# Minibinder variants against the addiction module toxin RelE

The target is the addiction module toxin RelE from Paenibacillaceae.

Target sequence: MAKTVKSKYLSENEQKTIRRWIPIMIKQKSRTEEQKENRAKTFLKLRYKILGSGKTRIVYDLKNGYVLKIAISRRGLRSNQREYDIYTRCSRRMRRYLCPVMEHGHGWIIMKKLKRRAVLSDKDEMTLSKIRNRFLKEKIVARSLREKNLARYKKRFVVIDYGSFRFINQYAEEA

Starting minibinder sequence: DEDFTPDERRAIRLALAIVRRRHPAAFGPGIQRLIRAAARKAISEGFGVPIATQVAVRDVELEIYDRPN

Folding the sequences together gives this model.
């Protein structure tokens, strides 16, 4: 029996279910996003409300102010790892632009639920460009700063999906 | 080329050369289309040619590694 790490957010049974899901997900022959999502729902049978899914992850509302993101593809595993790595390794200054990561485990990540989604207008592009440049100064390539990946906290943007972010050295040094 | 800006063309050309050199067996029309799309996307996000080139190469390399057998 695989060791279960105590979580502040997930029960041992929930962690076991997600752990069992990951090998099944890696070996699945389904190729469409809908097929991957449906298979994850059928296997996981989690009681939480689904807030949505994308190409790589399914997102549950834990109803306690946090969300659970579970990988439904190999890219989803990388997205979870990048969110964890970026959040934990970036400067305190840059964390203000990032939705907090609370916990990270095999196939899952717990993040704060931010309620206000961003609604972008043309005048926001200057602000987004400044944010992108600030990340670059700290060696982070901030990809996909789009309305769907942004929330507002007070007057500032907070990125709620930064699975596309990368450390710049990872790009350049792998040449 | 007619549909790409000068910066996009430069990033595409550089990314194509790198991927062809590193992954000659995978370097077909499908991968080439992905390279062009990835480089254009990086330029459209406001990155300069050197960063956009590296972003495009890496995005495509991940596609190559993720391809089912």

All structures and binding effects here are model predictions, and experiments might show otherwise.

## Helix 3 and the loop before it

The predicted binding verdict on L62D, in binder helix 3, is a large improvement. Leu62 only rests against target Arg78, whereas Asp62 keeps that contact and forms salt bridges with target Arg78, Arg82 and Arg166. A carboxylate probably suits this cluster of positive charges much better than a hydrocarbon does. The variant becomes the parent sequence, the best design so far, on which the next step builds.

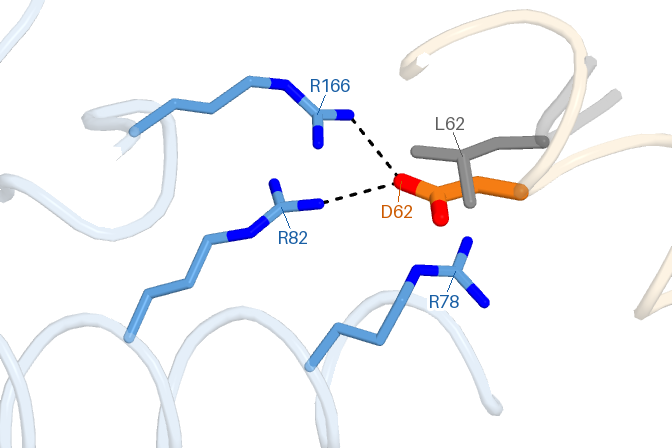
L62D beside target Arg78, Arg82 and Arg166, with the old side chain in gray, the new one in orange and target residues in blue. The close-ups each come from a single predicted structure, whose polar contacts are dashed; a bond that most other predictions lack is treated as absent in the text.

Should the binder carry F47Y and D59Q, its predicted affinity falls sharply. In the binder loop, Tyr47 gains a hydrogen bond to the backbone of target Ala142 but lacks the contact Phe47 makes with target Arg143. In helix 3, Gln59 exchanges the salt bridges to target Arg143 and Arg166 for a hydrogen bond to Arg143. The lost charge is a plausible cause, but neither mutation is tested alone, and both are dropped.

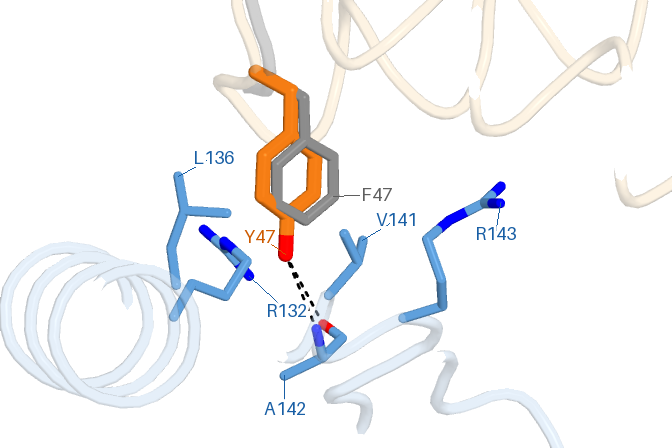
F47Y with target Arg132, Leu136, Val141, Ala142 and Arg143.

Against the parent sequence, D66A likely loses on predicted binding. Asp66, near the end of binder helix 3, touches target Arg74 and forms a salt bridge with Arg78. Alanine offers only a backbone hydrogen bond to Arg74, and binder Glu45 also loses its packing against target Arg143. The missing salt bridge may matter in this parent sequence, which keeps Asp66.

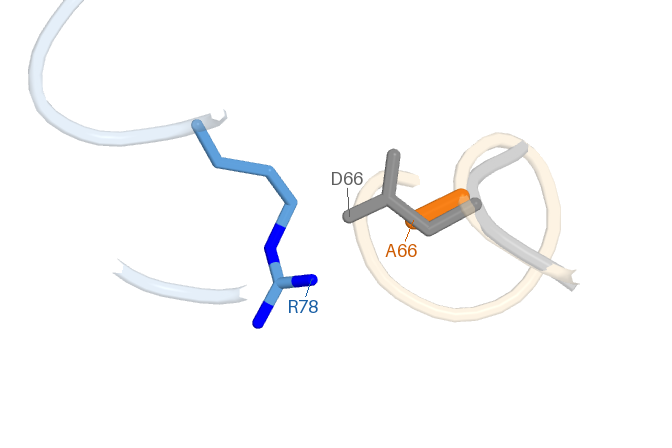
D66A near target Arg78, with the old binder laid onto the new pose.

With G46W installed, the design is expected to be a far inferior binder. Gly46 sits in the binder loop and only grazes target Arg132. The variant cannot be placed reliably on the target, so no contacts explain the result. The loop may need the flexibility of glycine or lack room for an indole ring, and Gly46 stays.

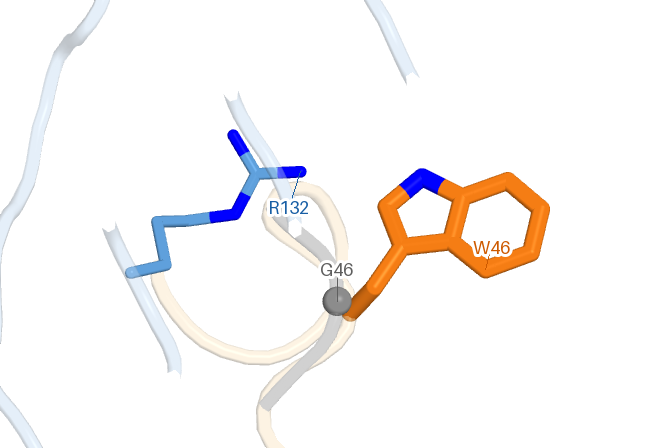
G46W beside target Arg132.

## Helices 1 and 2 and the length of helix 3

Modelled engagement of the target wanes greatly in the variant with E45S and D66S. In the parent sequence, Glu45 of helix 2 forms a salt bridge with target Arg143 and hydrogen bonds with target Arg132 and Ser144, while Asp66 pairs with target Arg78. The serine variant has no dependable bound structure. Removing acids from a binder that faces so many arginines may be responsible, although the effects cannot be separated. Neither mutation is kept.

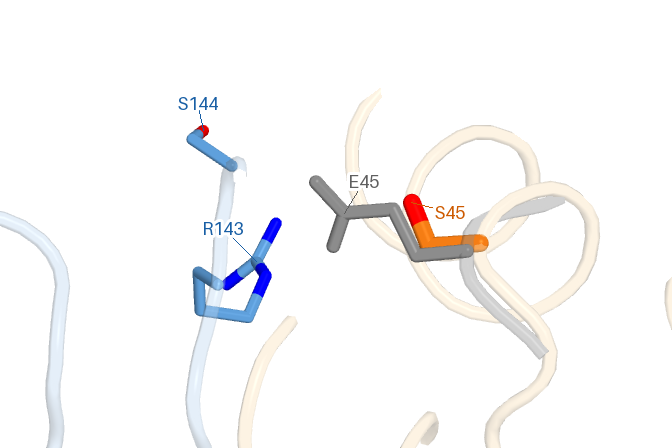
E45S near target Arg143 and Ser144, with the variant laid onto the earlier design's pose.

With R21I, the binder is predicted to grip the target about the same. Arg21, in binder helix 1, only brushes target Glu173, Glu174 and Ala175, and isoleucine makes no lasting contact. The arginine forms no salt bridge with those glutamates, which may be why its charge is dispensable. The parent sequence is unchanged.

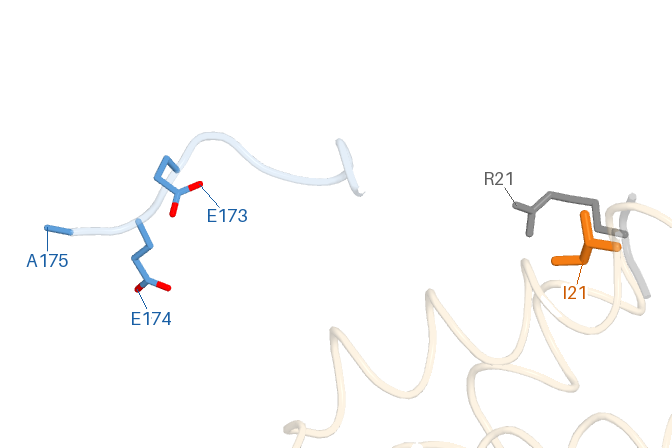
R21I with target Glu173, Glu174 and Ala175.

For I51P together with Q54N, the computed verdict is worsened binding. Early in binder helix 3, Ile51 lies against target Leu136, Val141 and Ile168, of which proline reaches only Leu136. Asn54 still touches target Ile168 but lacks the hydrogen bond from Gln54 to the backbone of target Asn169. Either reduced hydrophobic coverage or the shorter amide could account for the decline, and the pair is set aside.

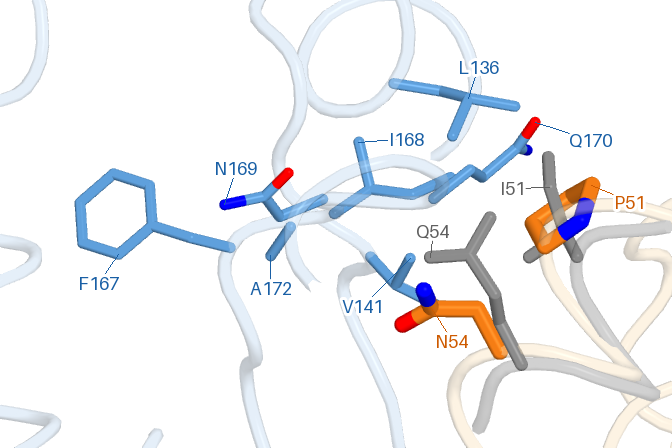
I51P and Q54N among target residues including Leu136, Val141, Ile168 and Asn169.

Should the binder carry R58E, its affinity for the target is expected to rise. Arg58, midway along binder helix 3, lies against target Arg166, bringing like charges together. Glutamate keeps the contact and adds a salt bridge, so attraction probably replaces repulsion. Elsewhere, binder Ile18 and Thr53 meet target Tyr171 and binder Pro50 meets target Ala175, although binder Asp66 loses its bridge to target Arg78. R58E joins L62D in the parent sequence.

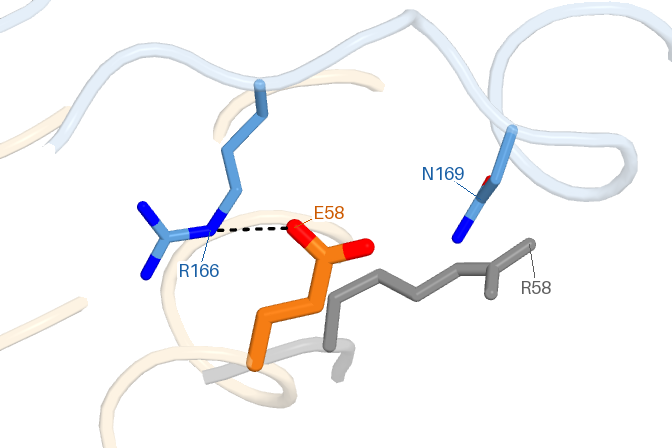
R58E with target Arg166 and Asn169.

## The ends of helix 3 and the face of helix 2

Against the parent sequence, Y65A likely ties on modelled binding. Tyr65, late in binder helix 3, leans on target Arg78, whereas alanine hardly reaches target Arg74 or Arg78. Binder Asp66 also changes partners, giving up a salt bridge with target Lys36 for bridges with Arg75 and Arg78. The ring may contribute little, or this rearrangement may offset its loss. The mutation is not adopted at this step.

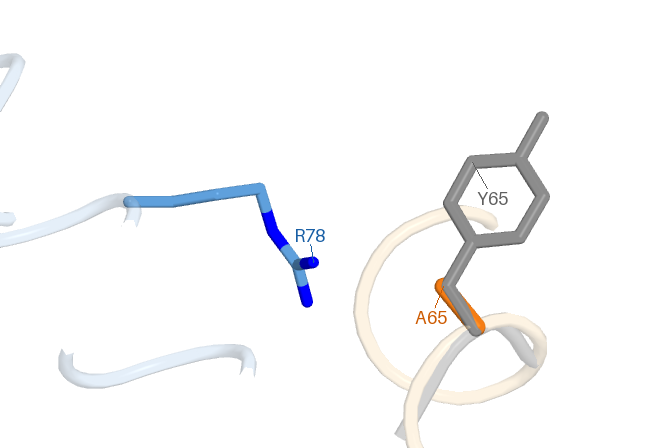
Y65A beside target Arg78.

With P50L installed, the design is predicted to be an inferior binder. Pro50, at the start of binder helix 3, fits against target Ala172 and Ala175, while leucine retains only Ala175. Proline is often comfortable in the first turn of a helix, and its compact ring may also match these small target side chains better. Pro50 is retained.

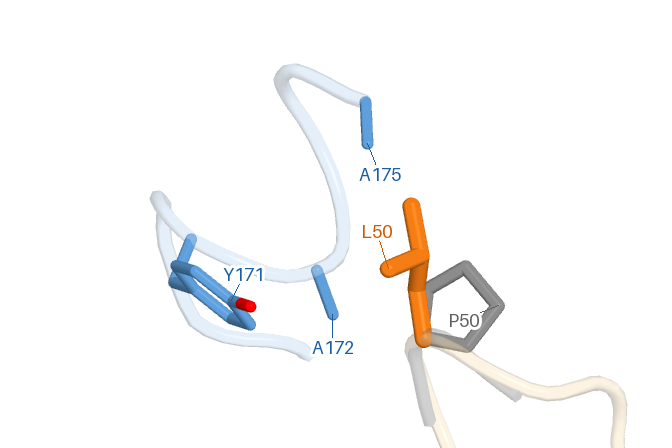
P50L with target Tyr171, Ala172 and Ala175.

Computed engagement of the target intensifies in the variant with A42L and Y65A. In binder helix 2, Ala42 scarcely reaches target Arg143, whereas leucine settles against it. Ala65 again gives up close contact with target Arg78. Binder Val55 gains contacts with target Val141 and Arg166, while target Arg143 loses both the nearby like charge of binder Lys41 and its salt bridge with binder Glu45. Because Y65A alone is neutral in the same parent sequence, the gain probably comes from Leu42, perhaps by filling space beside Arg143. Both mutations are carried forward.

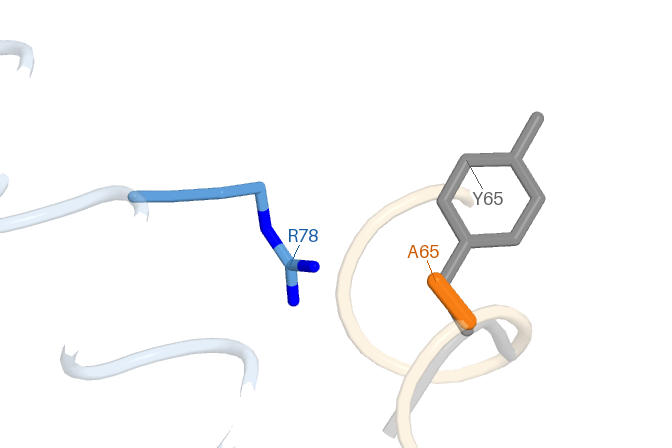
Y65A, from the variant that also has A42L, beside target Arg78.

With E63L, the modelled grip on the target stays about the same. Glu63 in binder helix 3 forms a salt bridge with target Arg75, and leucine lies along that arginine instead. Nonpolar contact may compensate for the lost charge pair, or the pair may be worth little. The parent sequence keeps Glu63.

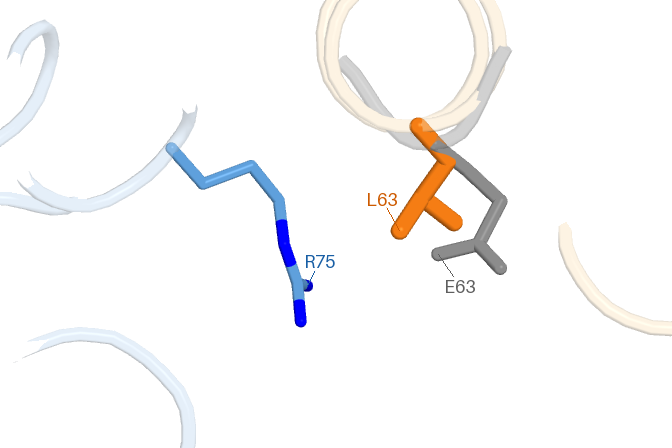
E63L beside target Arg75.

The predicted verdict on D66P is steady binding. Proline removes the salt bridge between binder Asp66 and target Arg78 and only skims target Arg74, while binder Glu63 gains packing against target Arg75. The bridge therefore seems dispensable in the present parent sequence, and the contacts do not explain why alanine is costly in the earlier one. The mutation is not taken up.

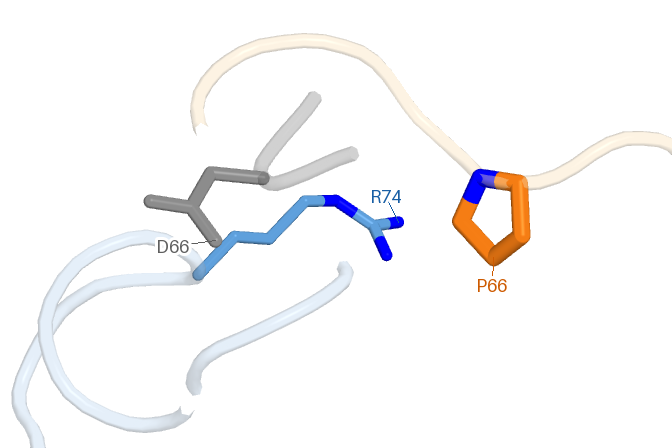
D66P near target Arg74, with the old binder laid onto the new pose.

## The target-facing sides of helices 2 and 3

Should the binder carry Q54L, its computed affinity falls. Gln54 in binder helix 3 hydrogen bonds to the backbone of target Phe167 and Asn169 and nestles against Ile168, Asn169 and Ala172. Leucine cannot make such bonds and holds no stable contact with the target. Binder Pro50 and Thr53 also lose their contacts with the target's C-terminal region, suggesting that the glutamine anchors this end of the helix. Gln54 stays.

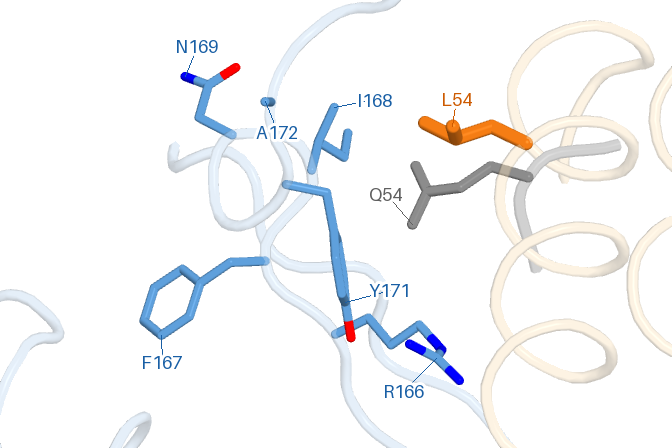
Q54L among target residues including Phe167, Ile168, Asn169 and Ala172.

Against the parent sequence, D66N is predicted to tie on binding. Asparagine trades the salt bridge with target Arg78 for a hydrogen bond to the backbone of target Arg75. As with proline, binder position 66 appears not to need a charge in this background. The parent sequence remains as it is.

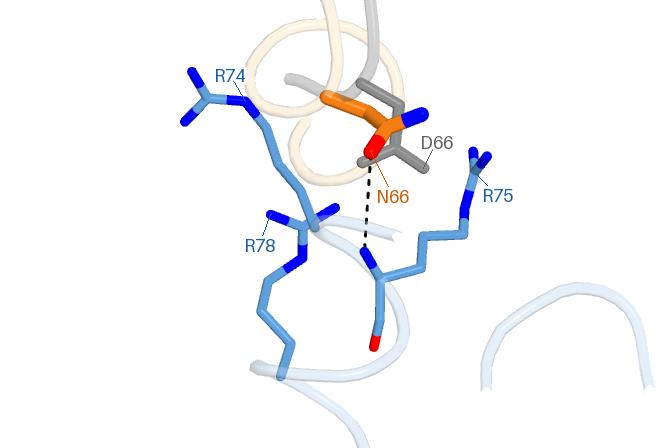
D66N with target Arg74, Arg75 and Arg78.

With D66Y installed, the design is modelled as an inferior binder. Tyrosine touches target Ile26, Arg74 and Leu77 in place of the salt bridge with Arg78, and binder Thr53 loses contact with target Tyr171. Since uncharged asparagine and proline are tolerated here, the bulk of the ring is a likelier cause than the lost charge. The mutation is dropped, and it shows that new contacts need not bring a predicted gain.

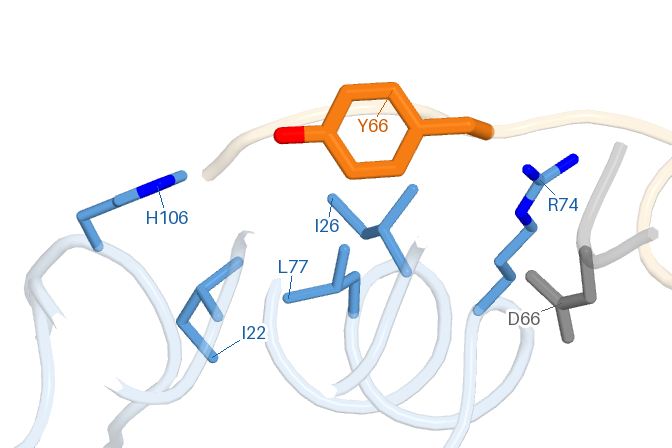
D66Y near target residues including Ile26, Arg74 and Leu77, with the old binder laid onto the new pose.

Predicted engagement of the target by the V55L variant wanes sharply. Val55 in binder helix 3 sits among target Val141, Arg143 and Arg166, and leucine loses the Arg143 contact. Binder Leu42 also parts from Arg143, and binder Glu45 loses its backbone hydrogen bond to target Arg132. The longer side chain probably overfills a tight site and displaces helix 2. Val55 is kept.

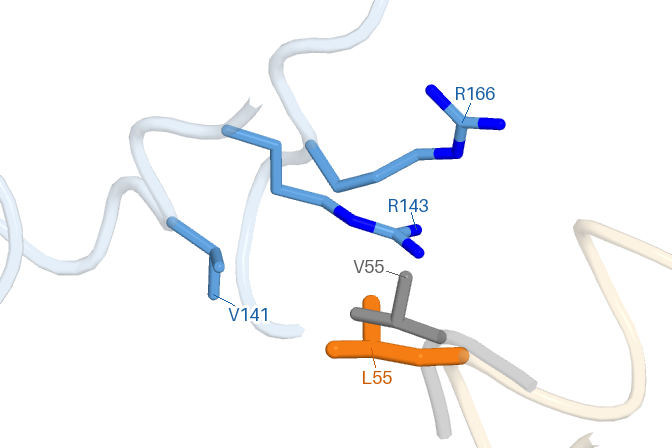
V55L with target Val141, Arg143 and Arg166.

With E45Y and D59Y, the binder is expected to grip the target far worse. In the parent sequence, Glu45 hydrogen bonds with target Arg132 and Ser144, and Asp59 forms salt bridges with target Arg143 and Arg166. No trustworthy complex emerges for the variant. Lost charge and added bulk are both plausible causes, and neither mutation can be singled out. Both are rejected.

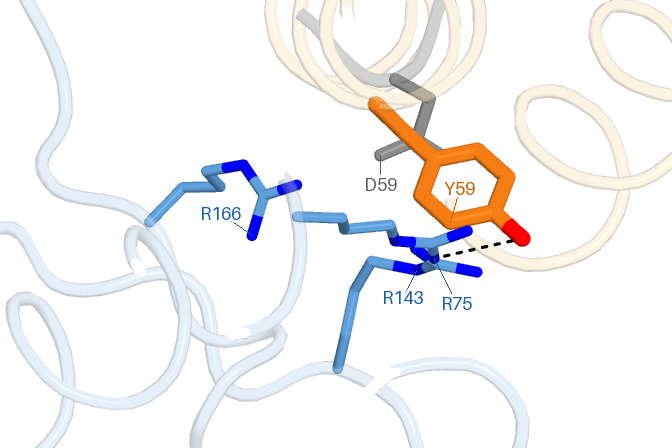
D59Y with target Arg75, Arg143 and Arg166.

## The complete interface

The best design overall carries A42L, R58E, L62D and Y65A. It is predicted to bind far better than the starting sequence, and its interface is modelled with confidence.

Final minibinder sequence: DEDFTPDERRAIRLALAIVRRRHPAAFGPGIQRLIRAAARKLISEGFGVPIATQVAVEDVEDEIADRPN

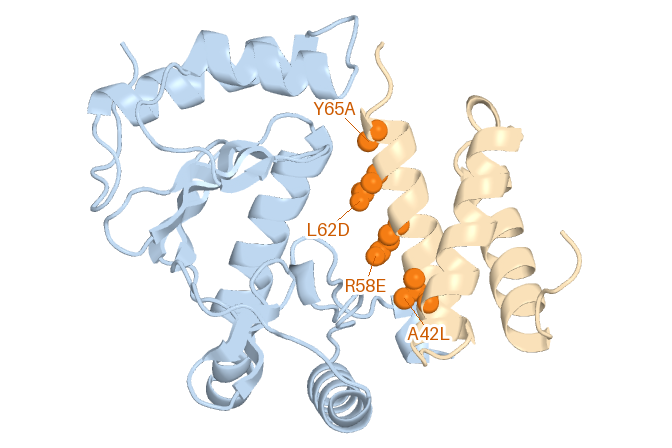
The final complex, with the target in pale blue, the binder in pale orange and the side chains that differ from the start as orange spheres.

The predictions favor a binder that turns an acidic helix toward the target's arginines. The clearest support is for binder Asp62, facing target Arg78, Arg82 and Arg166, and binder Glu58, facing Arg166. Binder Asp59 and Glu45 also appear useful, although they are only changed alongside other residues.

Beside these charges, the predictions favor closely fitted nonpolar side chains on the binder: valine at 55 among target Val141, Arg143 and Arg166, leucine at 42 against Arg143, and proline at 50 against target Ala172 and Ala175. Binder Phe47 and Ile51 cover the hydrophobic patch around target Val141, though again the evidence comes from paired mutations. Glutamine is preferred at binder position 54, where its amide reaches the target backbone, and glycine at loop position 46.

Binder positions 21, 63 and 65 tolerate the replacements tried, and position 66 accepts asparagine or proline in the final background, although alanine is unfavorable in an earlier one. The predictions argue against placing a positive charge beside target Arg166, removing the binder's central acids, making position 54 nonpolar, or adding bulk at 46, 50, 55 or 66.